Designing a nanobody against a lipoyl-binding domain

The target is a lipoyl-binding domain-containing protein from Vagococcus acidifermentans, possibly just one domain of it. Its site consists of strands and neighbouring loops, where acidic side chains lie among small hydrophobic ones.

Target sequence: MNDMKQQVTYPQLSQKSDKGMLVAWHKEVGQPVTAGEVLYEVETEKAVHQIESLYSGILAEVLKEEGEELTNGDILALIEEVVS

Starting nanobody: QVQLQESGGGLVQAGGSLRLSCAASERISNAIAMGWFRQGPGKEREFAAAITLSFGHTYYADSVKGRFTISRDNDKNTVYLQMNSLKPDDTAVYYCAALRSLGPFGRITESHVDYWGQGTQVTVSS

Folding the sequences together gives this model.
């Protein structure tokens, strides 16, 4: 278990398609992230989807950049979770 | 090395139309979209329109929405900007741009551009 770091994973957006194109990060490494705020956006054939963070903390590492394809389950980033 | 080449600029009367083209010298593997920025006299360069290369979703600045239409031909690595109902305020140098990002909520700015064209002048006379 990575102590306070949580994996940001690309969710399944529909049953038929799990492919997407990462089109925008809303945060840079080192910036705070609040659970429920939009963290990134992914383009699929149907739409651009705004994906919210499940975690609060600091964006510690980005593992996928804009312009890269995402497949269901891909890890895009690590968030160092704030424990209160 | 990727080069972007604009064409189709010129002088046109208010209310008229022009069609801009931008061809990339090769497929741009890290670009998610191509589009257009413009710089009017004494103004900062501002976003005008973009289209995504994978799925063809379009984005427009409010000032051009409903009058400009962006389209693409991926086989030719080319995007087009159809500009209708042109106004004197549309006078600008129009720059083709290759985008690595759409920005948060589609708020496209120059910081999201990896490659620029040389620009083509559009002049709209009253």
């Amino acid at each position: 278990m990575n102590d306070m770091k949580q994996q940001v994973t690309y969710p399944q957006l529909s049953q038929k398609s799990d492919k997407g194109m990462l089109v925008a990060w809303h945060k840079e490494v080192g910036q705070p992230v609040t659970a429920g705020e939009v963290l990134y956006e992914v383009e699929t054939e149907k739409a651009v989807h705004q994906i919210e963070s499940l975690y609060s903390g600091i964006l510690a590492e980005v593992l996928k950049e804009e312009g890269e394809e995402l497949t269901n389950g891909d890890i895009l980033a690590l968030i160092e979770e704030v424990v209160s | 090395q990727v080069q972007l080449q604009e064409s189709g600029g010129g002088l046109v009367q208010a209310g008229g139309s022009l069609r801009l083209s931008c061809a990339a010298s090769e497929r741009i593997s890290n670009a998610i979209a191509m589009g257009w920025f413009r710089q009017g006299p004494g103004k900062e360069r501002e976003f005008a329109a973009a289209i995504t290369l994978s799925f063809g979703h379009t984005y427009y600045a409010d000032s051009v929405k409903g009058r400009f239409t962006i389209s693409r031909d991926n086989d030719k690595n080319t995007v087009y900007l159809q500009m209708n109902s042109l106004k004197p305020d549309d006078t600008a140098v129009y720059y083709c741009a290759a985008l690595r990002s759409l920005g948060p909520f589609g708020r496209i700015t120059e910081s999201h551009v990896d490659y620029w064209g040389q620009g083509t002048q559009v002049t709209v006379s009253s």

Numbering runs sequentially along each chain, without an antibody scheme. All structures and outcomes here are computed predictions, untested by experiment. Substitutions are always in the binder, and each variant is compared with the working design, the best so far.

Initially, the binder's CDR1 loop touches target Met21 and Val23, CDR2 lies along target Glu43 to Ala47, and CDR3 reaches from target Glu66 across Val23 to His26 and Glu41.

Q: What does p.Ser54Lys/p.Phe105Tyr do?

A: It ranks higher and becomes the working design. In CDR2, Ser54 only grazes the target, whereas the longer, positive Lys54 forms a salt bridge with target Glu69. In CDR3, Tyr105 keeps phenylalanine's contacts with target His26 and Gln50 and its backbone hydrogen bond to Glu41, though here it loses Val38. The salt bridge is a plausible contributor, but neither substitution is tested alone.

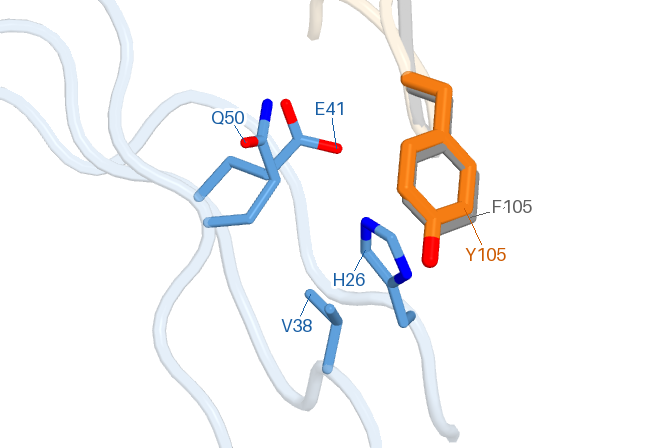
The site of p.Phe105Tyr, with the old side chain gray, the new one orange, and target His26, Val38, Glu41 and Gln50 blue. Only one of the repeated predictions is pictured each time, with dashes for its possible hydrogen bonds; only those that persist from model to model count as bonds in the text.

Q: How does p.Phe55Ala/p.Tyr105Trp fare?

A: It ranks far lower, and the prediction cannot place it reliably. Alanine removes the CDR2 ring lying against target Glu43, Thr44 and Glu45, while tryptophan enlarges the ring beside His26. Either lost packing or crowding could be responsible.

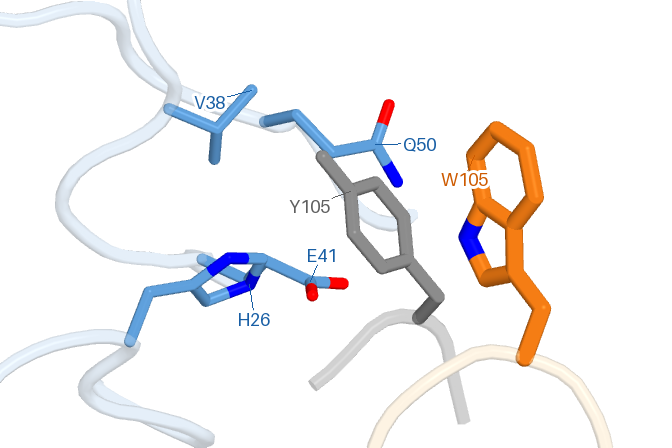
The p.Tyr105Trp substitution, overlaid on the earlier pose, with target His26, Val38, Glu41 and Gln50.

Q: What about p.Ile32Val/p.Phe55Tyr/p.Leu102Val?

A: This comes out ahead in the prediction and is carried forward. In CDR1, Val32 keeps target Val23 and trades Met21 for Glu66. Tyr55 covers the same stretch as phenylalanine, and Val102 preserves the backbone pairing with target Val23. Binder His57 exchanges hydrogen bonds to target Glu43 and the Glu45 backbone for one to the Thr44 backbone, and gains contact with Val48. The fit may be subtly better, though no single substitution can be credited.

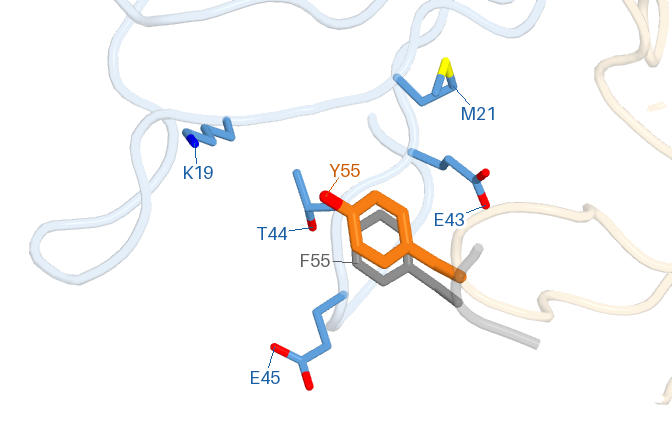
The p.Phe55Tyr substitution beside target Met21, Glu43, Thr44 and Glu45.

Q: What follows from p.Tyr55Phe/p.Tyr105Val?

A: The variant is predicted to bind much more weakly. Phe55 retains tyrosine's contacts. Val105 keeps the backbone bond to target Glu41 but loses His26, Gln50 and Val38, which Tyr105 reaches again in the working design. Valine may be too short to cover this patch.

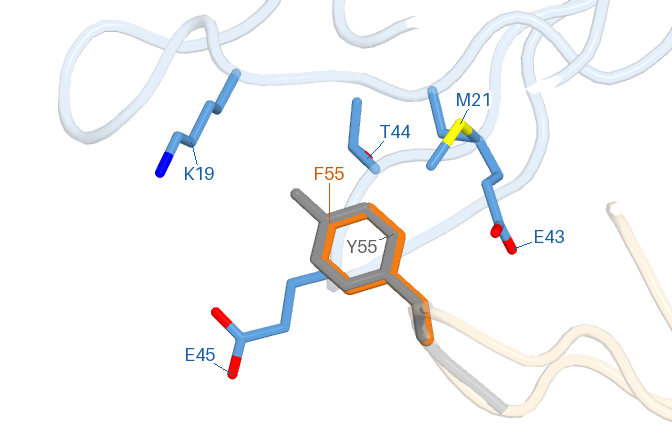
The p.Tyr55Phe substitution beside target Glu43, Thr44 and Glu45.

Q: Where does p.Val102Leu/p.Pro104Arg/p.Thr109Ser land?

A: It ranks about level, so the working design stays. Leu102 holds target Val23 as valine does, Arg104 adds a hydrogen bond to the backbone of target His26, and position 109 has no lasting contact either way. Binder His57 reverts to its original bonds and Val32 loses target Glu66, so gains and losses may cancel.

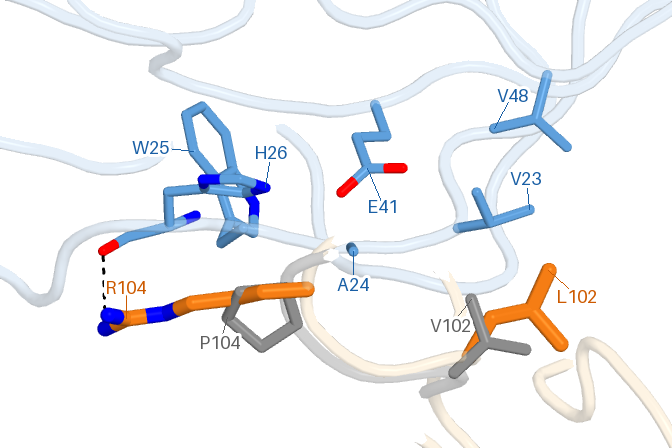
The p.Pro104Arg/p.Val102Leu substitutions with target Val23, His26, Glu41 and Val48.

Q: What is the effect of p.Thr52Asn/p.Tyr105Asn?

A: The predicted effect is strongly negative, and no dependable binding mode emerges. The substitutions replace Thr52, which touches and hydrogen-bonds to target Glu43, and the ring at 105. Asparagine can form hydrogen bonds too, but may lack the shape needed at either place.

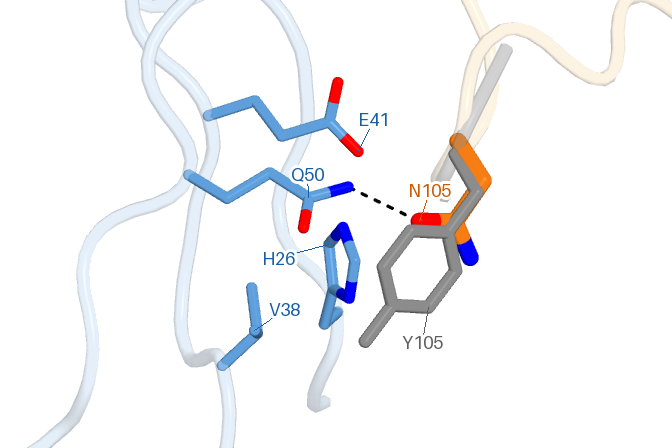
The p.Tyr105Asn substitution with target His26, Val38, Glu41 and Gln50.

Q: How does p.His57Trp/p.Ser101Asp compare?

A: It falls far behind in the prediction. Trp57 keeps histidine's contacts and adds target Lys46. In CDR3, Asp101 loses serine's hydrogen bond to the backbone of target Val23 and puts negative charge next to Glu66. That lost bond and the repulsion seem the likelier causes.

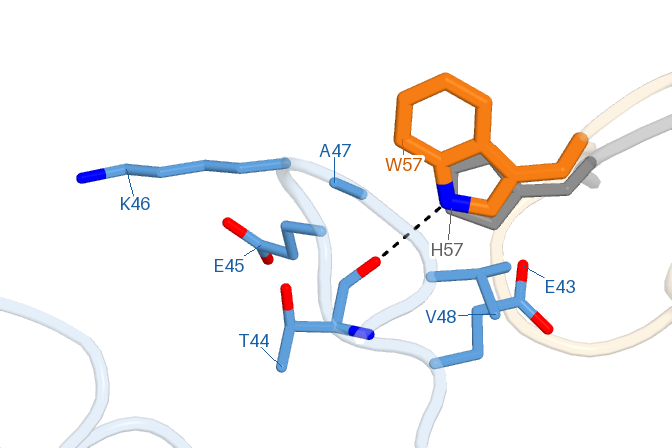
The p.His57Trp substitution along target Glu43 to Val48.

Q: What happens with p.Tyr59Arg/p.Gly103Arg?

A: The variant ranks much lower, with its placement uncertain. Before the change, Tyr59 only brushes target Val48, and Gly103 skims Val23, Ala24 and Glu41. Positive charge might suit an acidic surface, but there may be no room for arginine where glycine sits.

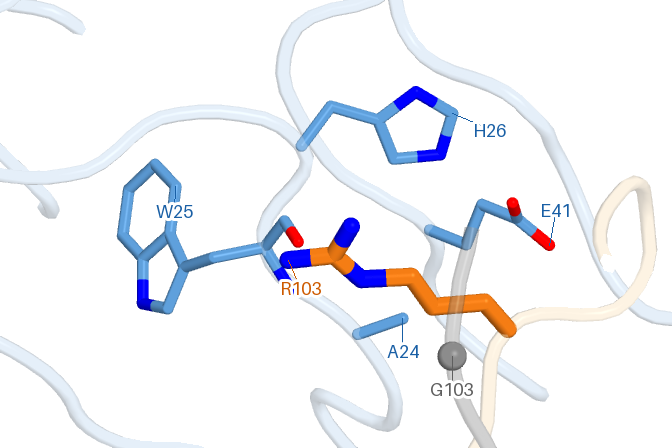
The p.Gly103Arg substitution, overlaid on the earlier pose, with target Ala24, Trp25, His26 and Glu41.

Q: And p.Val32Phe/p.Val102Phe?

A: This is expected to be a weaker binder. Both valines rest against target Val23; with rings there, the nanobody shifts. Phe32 reaches target Glu43 and Val48, while Phe102 gives up the Val23 backbone pairing for Glu41 and Val48. Binder His57 finds new backbone bonds, but the Lys54 salt bridge and Ser101 hydrogen bond vanish. Together, the rings appear too bulky for the original fit.

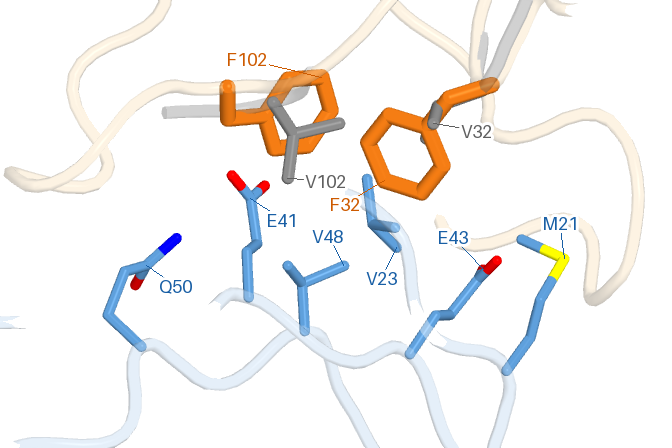
The p.Val32Phe/p.Val102Phe substitutions, with the old binder overlaid on the new pose, near target Val23, Glu41, Glu43 and Val48.

Q: What does p.Tyr55Phe/p.Pro104Asp bring?

A: Its predicted effect is sharply negative. Phe55 again keeps the same neighbours. Pro104 rests against target His26, whereas Asp104 hardly reaches His26 or Glu41. Lost packing and an acid near a glutamate may both cost something, as may the missing hydroxyl at 55.

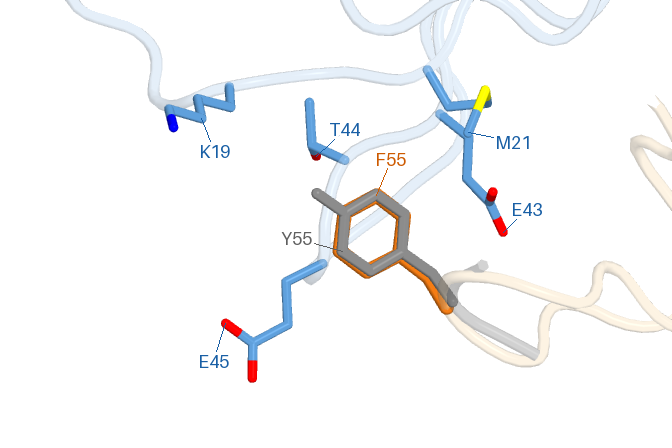
The p.Tyr55Phe substitution with target Lys19, Met21 and Glu43 to Glu45.

Q: How about p.Gly56Ser/p.Gly106Glu?

A: It ranks far lower. Ser56 loses glycine's faint contact with target Glu43, and Glu106, like glycine, only grazes Glu41. The contacts explain little; the loops may need glycine's flexibility, or the added acid may be unwelcome.

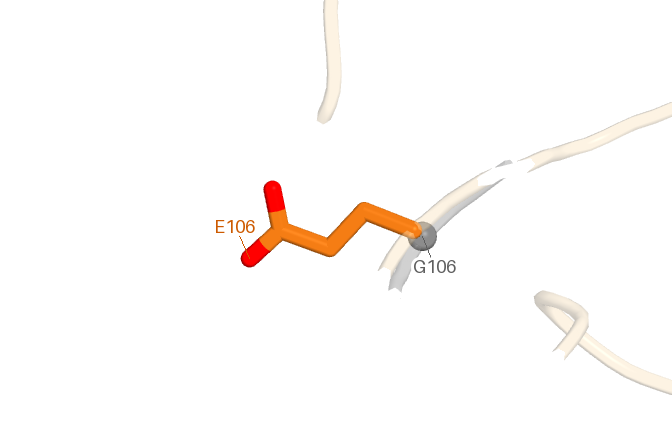
The p.Gly106Glu substitution, with no target residue near enough to draw.

Q: Where does p.Tyr55Leu/p.Tyr59Phe place?

A: It comes out well behind in the prediction. Leu55 still meets target Glu43 to Glu45, and position 59 stays marginal, but binder His57 loses its bond to the backbone of target Thr44. A flat ring at 55 may support this loop better than a branched chain.

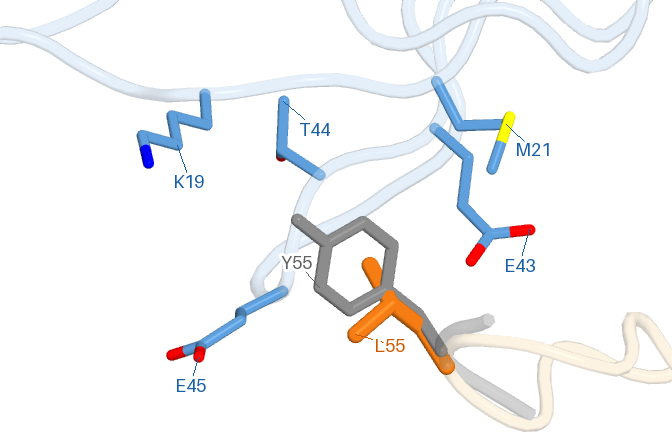
The p.Tyr55Leu substitution beside target Glu43, Thr44 and Glu45.

Q: What comes of p.Val32Leu/p.Tyr55Phe?

A: Weaker binding is predicted. Leu32 keeps target Val23 but exchanges Glu66 for Met21 and Gly67, while Phe55 keeps tyrosine's contacts. Every return to phenylalanine has ranked lower, which hints that the hydroxyl suits this polar stretch, although another substitution always accompanies it.

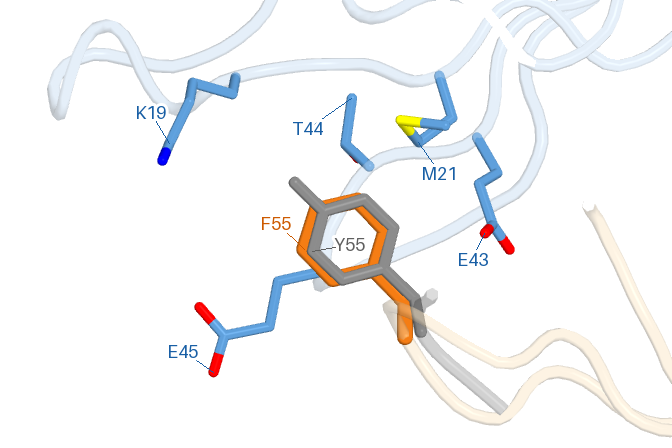
The p.Tyr55Phe substitution near target Met21 and Glu43 to Glu45.

Q: What does p.Val32Ser/p.Lys54Ala change?

A: The ranking is essentially unchanged, and the working design stands. Ala54 still touches target Met21, as lysine does here, but loses the Glu69 salt bridge. Ser32 keeps target Val23, leaves Glu66 and hydrogen-bonds to the backbones of Leu22 and Gly67. Either these bonds compensate or the salt bridge matters little.

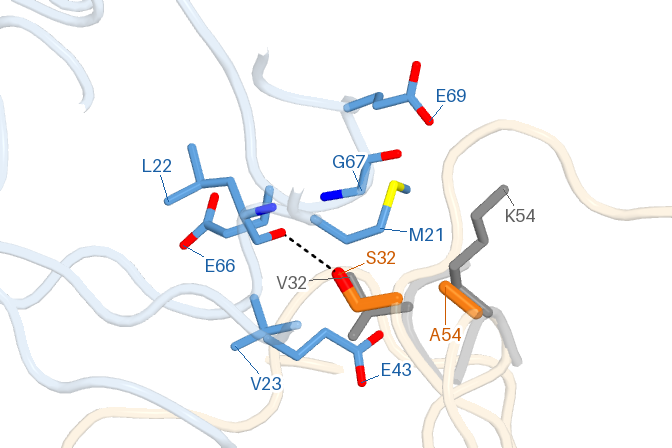
The p.Val32Ser/p.Lys54Ala substitutions with target Met21, Leu22, Val23, Gly67 and Glu69.

Q: How does p.Pro104Arg/p.Asp114Ala do?

A: It is predicted to bind more tightly and becomes the working design. Arg104 lies against target His26 as proline does, and CDR3 position 114 has no persistent contact before or after, so contacts do not explain the gain. Both substitutions make the binder more positive, which may suit the acidic target, though Arg104 brought no net gain with its earlier partners.

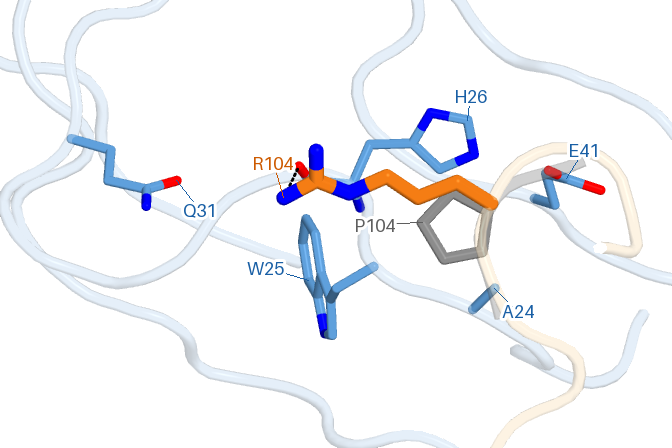
The p.Pro104Arg substitution with target Ala24, Trp25, His26 and Glu41.

Q: What is the result of p.Lys54Phe/p.Gly106Lys?

A: A much weaker binder is expected. Phe54 keeps target Met21 but loses the Glu69 salt bridge, and Lys106 loses glycine's slight contact with Glu41. Since variants with either charge at 106 rank far lower, glycine itself may matter, though neither isolates it.

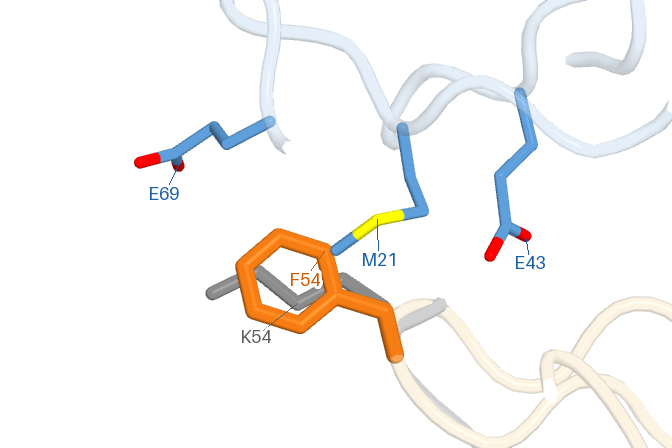
The p.Lys54Phe substitution with target Met21, Glu43 and Glu69.

The best design overall carries p.Ile32Val/p.Ser54Lys/p.Phe55Tyr/p.Leu102Val/p.Pro104Arg/p.Phe105Tyr/p.Asp114Ala. It ranks far higher than the start, with a confidently predicted interface.

Final nanobody: QVQLQESGGGLVQAGGSLRLSCAASERISNAVAMGWFRQGPGKEREFAAAITLKYGHTYYADSVKGRFTISRDNDKNTVYLQMNSLKPDDTAVYYCAALRSVGRYGRITESHVAYWGQGTQVTVSS

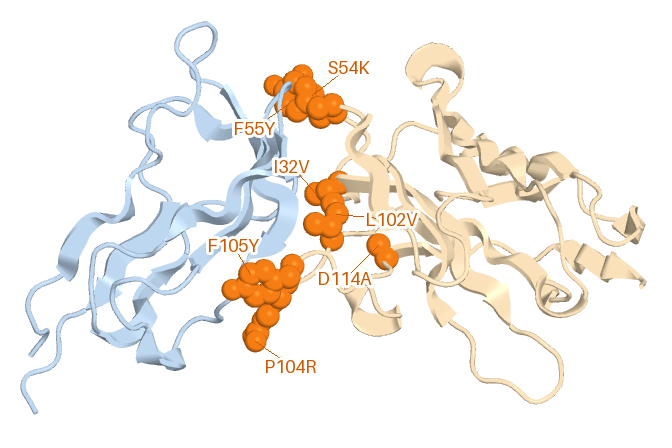
The final complex, with the target pale blue, the binder pale orange, and side chains that differ from the start as orange spheres.

What does this target want? Allowing that substitutions always come in groups, the predictions favor binder tyrosines at 55, along target Glu43 to Glu45, and at 105, over target His26, Val38 and Gln50. They favor compact side chains at binder positions 32 and 102 around target Val23, with Ser101 and the backbone of 102 hydrogen-bonding to its main chain. Binder Thr52 and His57 supply hydrogen bonds to target Glu43 and Thr44. Positive charge fits at binder position 54, opposite target Glu69, and at 104, beside His26, though neither is shown to be essential.

The predictions argue against new acids in CDR3, paired bulky rings around target Val23, giving up tyrosine at binder positions 55 or 105, and replacing the binder's glycines at 56, 103 and 106.